Swapping side chains in an antibody against a vanillate O-demethylase oxygenase-like protein

The target was a sequence from a Pseudomonadota protein annotated as containing a vanillate O-demethylase oxygenase-like C-terminal catalytic domain. Its site was largely helical, with flanking loops, and mixed charged with nonpolar side chains.

Target sequence: MPYPPENPPHVFSVLAGREVSTWSDEWKHECEVRMLANMTLAQRNEVLDEPLRGMKAKRGEPAVARMRAEIDRYASLMRPKS

Starting antibody Fv: VH: QVQLQESGPGLVKPSETLSLTCTVSGGSISSGGYDWGWIRQPPGKGLEWIGSIKYSGITYYNPSLKSRVTISVDTSKNQFSLKMNSMTAADTAVYYCARLSWYTYDEGYVYLQIYFDYWGQGTLVTVSS VL: QSALTQPPSVSGAPGQRVAISCTGSSAIFGRFRVIHWYQQLPRTAPKLLIYGGSKRASGVPDRFSGSQSGTSASLVITGLQPEDEADYFCQSSELFFSLNVFGTGTKVTVL

Every structure and binding effect described here was computed, and none was measured. Numbering is sequential along each chain, and the starting Fv was the first lead.

1. Introducing heavy Glu107→Arg + light Ile28→Asn + light Ser98→Asp sharply decreased predicted affinity. Light Ile28 had rested on target Val11 and made a backbone hydrogen bond to target Trp27, while the other two only grazed the target. The mutant could not be placed reliably, leaving the cause unresolved.

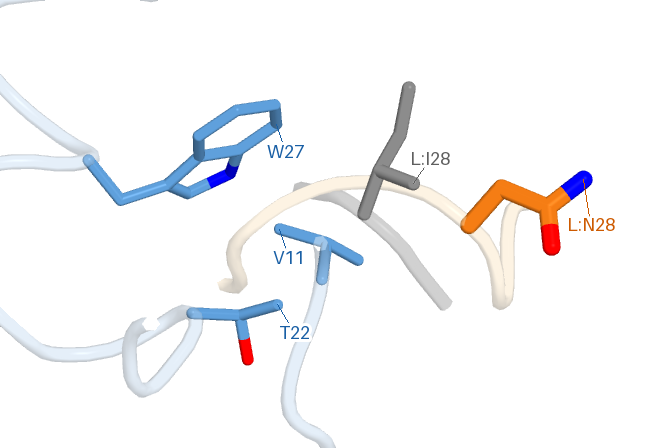
Light Ile28→Asn near target Val11, Thr22 and Trp27, with the old side chain gray, the new one orange and target residues blue. Dashes in these pictures mark polar contacts in a single prediction; the description keeps to bonds found in a majority of the models.

2. Of the current lead and the light Ala27→Leu + light Phe32→Leu mutant, the better predicted binder was the lead. Light Leu27 lost alanine's contact with target Pro9. Light Leu32 still met target Lys28 and Cys31 but missed Trp27, suggesting that the broad aromatic ring covered this patch better.

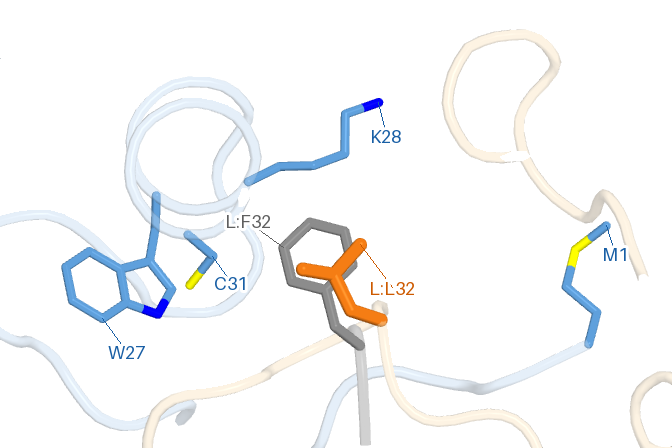
Light Phe32→Leu with target Trp27, Lys28 and Cys31.

3. Modeled next was heavy Tyr105→Glu + heavy Tyr111→Phe + light Leu95→Phe, which appeared to impair binding severely. Heavy Glu105 lost target Met1. Heavy Tyr111 had lain against target Val47, Arg53 and Gly54, hydrogen-bonding to the backbone of the last two; phenylalanine, lacking the hydroxyl, only brushed target Glu32. Light residue 95 moved from target Cys31 to Met35, and heavy Asp106 lost its salt bridge to target Lys28. No single swap could be blamed.

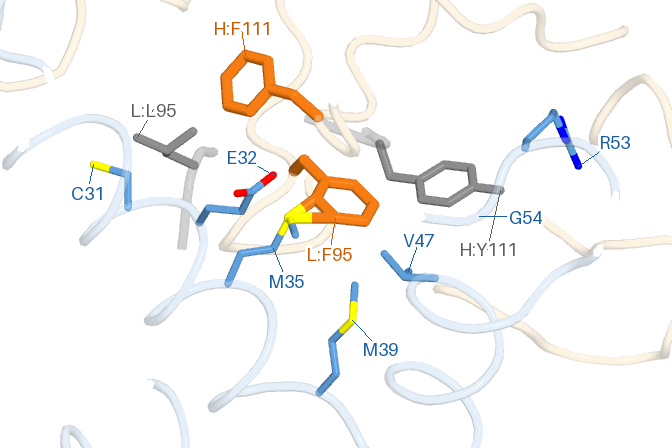
Heavy Tyr111→Phe and light Leu95→Phe with target Cys31, Glu32, Met35, Val47 and Arg53.

4. Introducing light Arg33→Asp + light Phe96→Leu greatly lowered predicted affinity. Light Phe96 had nestled against target Trp27, Cys31 and Arg34, while light Arg33 had no steady contact. With no dependable pose, the smaller side chain and the charge reversal both remained possible causes.

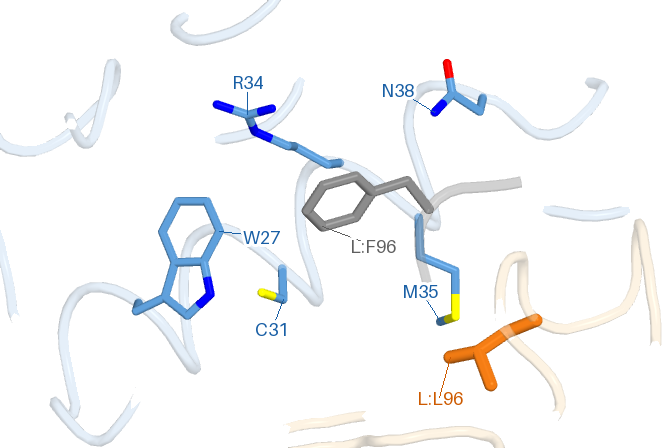
Light Phe96→Leu, laid onto the earlier pose, with target Trp27, Cys31 and Arg34.

5. Between the current lead and heavy Thr59→Val + heavy Leu112→Trp + light Phe96→Ile, the prediction favored the lead. Heavy Val59 kept the hydrogen bond to target Gln43, as befits a bond made by backbone. Heavy Trp112 traded target Met35 for Val47, and light Ile96 merely skimmed target Arg34 and Asn38. Poorer packing on this helical face was a plausible cause.

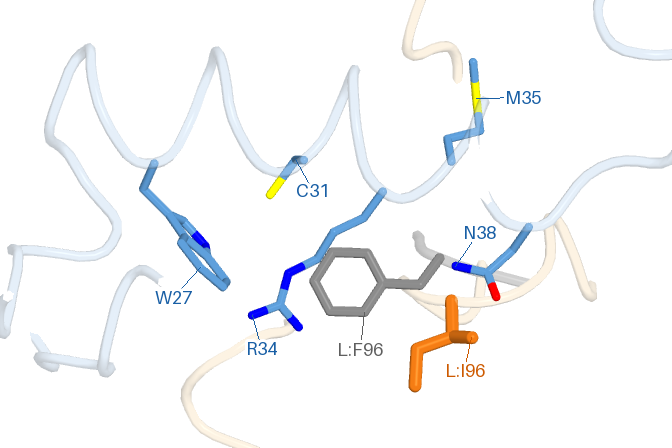
Light Phe96→Ile with target Trp27, Cys31, Arg34 and Asn38.

6. Light Ile28→Leu + light Arg31→Lys appeared to impair modeled binding badly. Light Lys31 preserved the salt bridge to target Asp25 and the packing on target Trp23, but not arginine's hydrogen bond to that tryptophan's backbone. Light Leu28 lost its hold on target Val11 and Trp27. Similar chemistry apparently did not guarantee a similar fit.

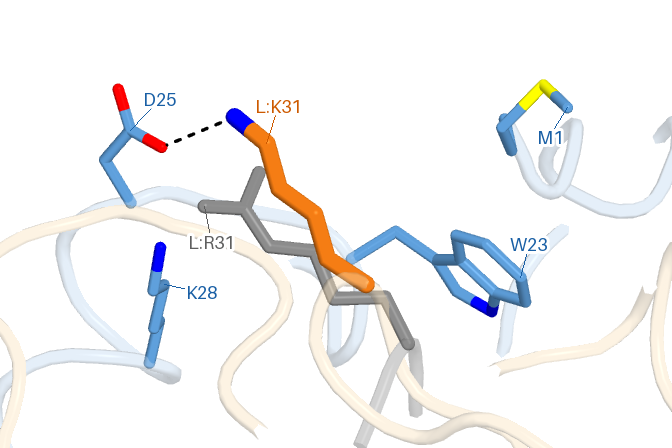
Light Arg31→Lys with target Trp23, Asp25 and Lys28.

7. Introducing heavy Glu107→Leu + light Phe97→Tyr cut predicted affinity steeply. Heavy Glu107 had only grazed target Lys58, and light Phe97 had leaned on target Asn38. The mutant had no reliable pose, and these modest contacts did not explain the drop.

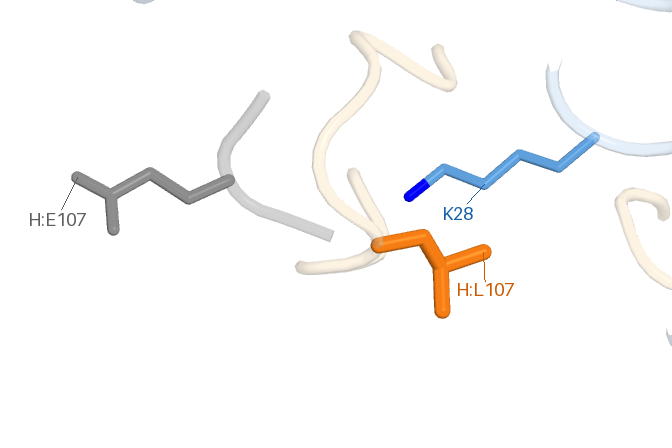
Heavy Glu107→Leu, laid onto the earlier pose, with target Lys28.

8. Of the current lead and heavy Ile58→Arg + heavy Tyr111→Pro + light Phe32→Ser, the lead was by far the better predicted binder. Heavy Ile58 had covered target Ala42, Gln43 and Glu46, and both aromatic rings had packed broadly. No trustworthy pose emerged, perhaps because separate packing surfaces were altered together while proline constrained heavy CDR3.

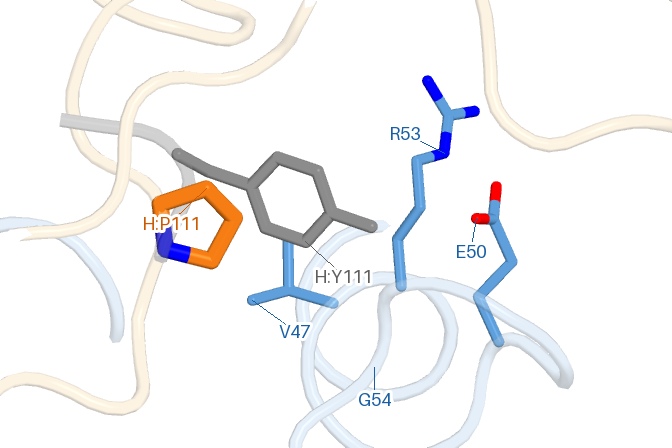
Heavy Tyr111→Pro with target Val47, Arg53 and Gly54.

9. Heavy Gly108→Gln + heavy Tyr109→Gly + light Ile28→Asn appeared to weaken modeled binding greatly. The pose shifted. Heavy Gln108 touched target Arg59 without glycine's backbone hydrogen bond, heavy Gly109 gave up tyrosine's packing on target Lys28 and Glu32, and light Asn28 had no lasting contact. Relocating a flexible glycine may have reshaped the heavy loop.

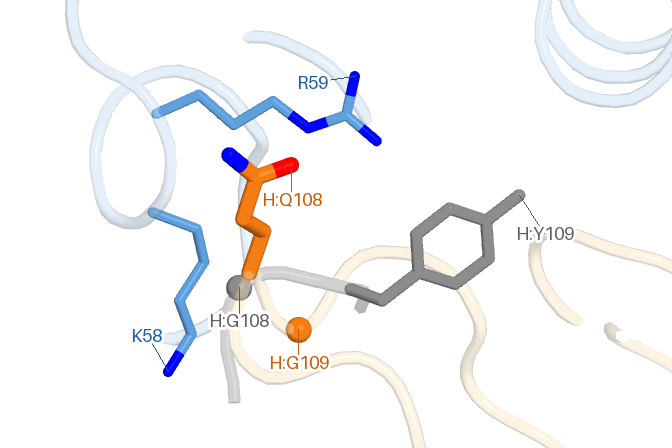
Heavy Tyr109→Gly and heavy Gly108→Gln with target Lys58 and Arg59, the old binder laid onto the new pose.

10. Introducing heavy Lys54→Ser + heavy Tyr111→Phe increased predicted affinity, and this mutant became the current lead. Heavy Lys54 had touched target Glu46 but sat near the like charge of target Arg53. Serine removed that probable repulsion and hydrogen-bonded to Glu46, which heavy Tyr60 and Trp102 now also engaged. Heavy Phe111 settled on target Cys31 and Glu32. That swap had also been in mutant 3, so its value may have depended on its partners.

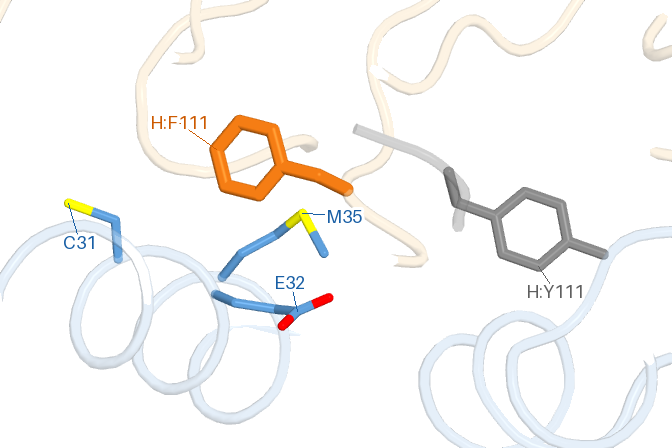
Heavy Tyr111→Phe with target Cys31, Glu32 and Met35, the old binder laid onto the new pose.

11. Between the current lead and heavy Gly32→Tyr + heavy Val110→Ile, the prediction strongly favored the lead. The pose shifted: heavy residue 32 left the edge of target Leu52 for Pro8 and Ser21, and heavy residue 110 left target Glu32, Val47 and Met55 for Trp27, Cys31 and Arg34. Heavy Leu112 lost target Met35. The added bulk may not have fitted the earlier arrangement.

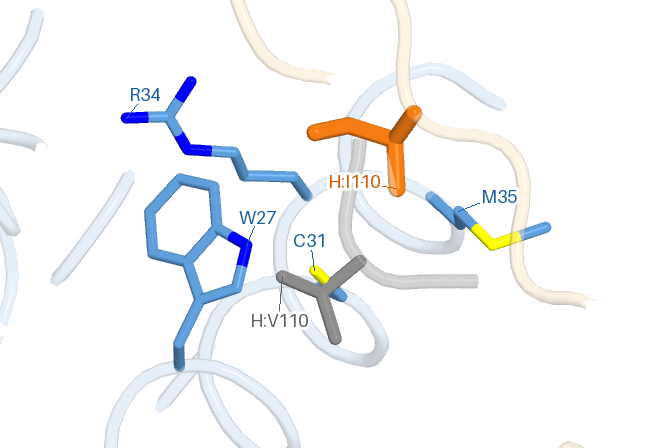
Heavy Val110→Ile with target Trp27, Cys31 and Arg34, the old binder laid onto the new pose.

12. Heavy Tyr109→Arg + light Leu95→Thr + light Phe96→Leu appeared to leave modeled binding about the same, so the lead stayed. Heavy Arg109 gained a salt bridge to target Glu32 but lay near the positive target Lys28. Light Thr95 lost target Cys31, and light Leu96 kept target Arg34 but not Asn38. Gains and losses may have canceled.

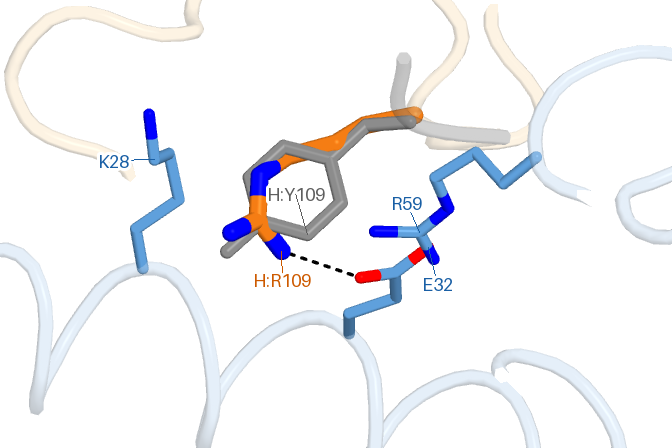
Heavy Tyr109→Arg with target Lys28, Glu32 and Arg59.

13. Introducing heavy Gly32→Arg + light Ala27→Tyr + light Ser93→Tyr raised predicted affinity, and all three swaps joined the current lead. Light Tyr93 reached target Met35, where serine had made no steady contact; methionine suits an aromatic neighbor. Light Tyr27 kept target Pro9, and heavy Arg32 only skirted target Glu50, Pro51 and Leu52. Heavy Phe111 gained target Gly54 and Lys58, and light Phe96 regained target Trp27. Broader packing probably helped, though no swap was isolated.

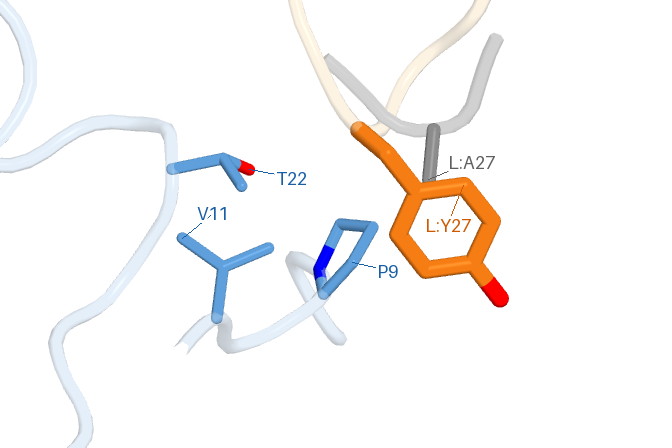
Light Ala27→Tyr with target Pro9, Val11 and Thr22.

14. Of the current lead and heavy Trp102→Leu + heavy Phe111→His + light Tyr27→Ala, the lead was much the better predicted binder. The mutant took a different pose. Heavy residue 102 left target Glu46, Val47 and Arg53 for Asn38. Heavy Phe111 had spanned target Val47, Gly54, Met55, Lys58 and Arg59, whereas the more polar histidine just grazed target Met35. Light Ala27 lost target Pro9. The large rings had probably anchored the pose.

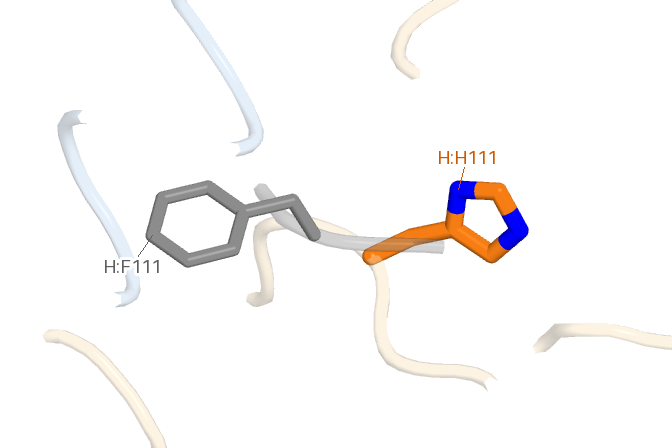
Heavy Phe111→His, the old binder laid onto the new pose, with no target residue near enough to draw.

15. Heavy Ser54→Arg + heavy Leu112→Ile appeared to impair modeled binding severely. Heavy Arg54 formed a salt bridge with target Glu46, but heavy Asp35 lost its own to target Arg53, and heavy Tyr55 let go of target Glu50. Like lysine earlier, a long positive side chain may have sat poorly near Arg53. Heavy Ile112 traded target Met35 for Val47.

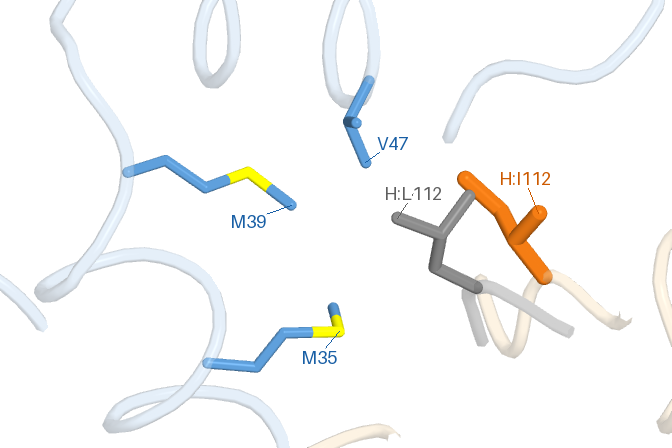
Heavy Leu112→Ile with target Met35, Met39 and Val47.

The best design overall was mutant 13, carrying heavy Gly32→Arg + heavy Lys54→Ser + heavy Tyr111→Phe + light Ala27→Tyr + light Ser93→Tyr. It was predicted to bind far better than the start, with a confidently modeled interface.

Final sequence: VH: QVQLQESGPGLVKPSETLSLTCTVSGGSISSRGYDWGWIRQPPGKGLEWIGSISYSGITYYNPSLKSRVTISVDTSKNQFSLKMNSMTAADTAVYYCARLSWYTYDEGYVFLQIYFDYWGQGTLVTVSS VL: QSALTQPPSVSGAPGQRVAISCTGSSYIFGRFRVIHWYQQLPRTAPKLLIYGGSKRASGVPDRFSGSQSGTSASLVITGLQPEDEADYFCQSYELFFSLNVFGTGTKVTVL

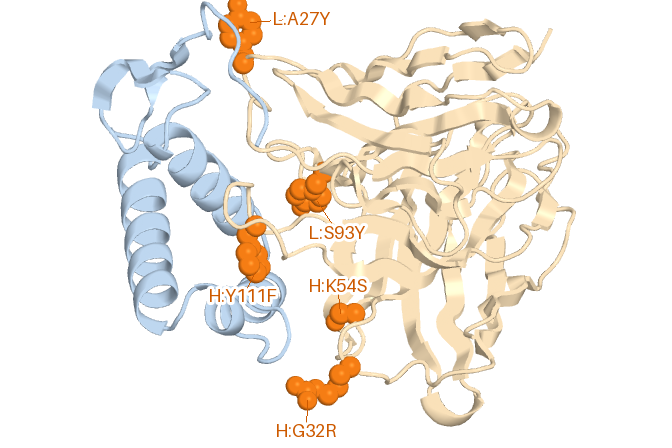
The final complex, target pale blue and binder pale orange, with side chains that differ from the start as orange spheres.

On the heavy chain, the predictions favored a small polar residue at 54, joining Ser56 and Tyr60 in hydrogen bonds to target Glu46, with acidic Asp35 opposite target Arg53. They favored large aromatics, Trp102 and Phe111, around target Val47, and Leu112 against target Met35, a contact that many weaker mutants lost.

On the light chain, they favored aromatic rings: Tyr27 on target Pro9, Tyr93 on target Met35, and Phe32 and Phe96 on target Trp27, although leucine at 96 was tolerated in one combination. Light Arg31 supplied the positive partner for target Asp25.

The predictions argued against positive charge at heavy 54, stripping the aromatic anchors, and replacing heavy Glu107, heavy Leu112 or light Ile28, even with a close relative. Because swaps always came in groups, each of these preferences remained an inference.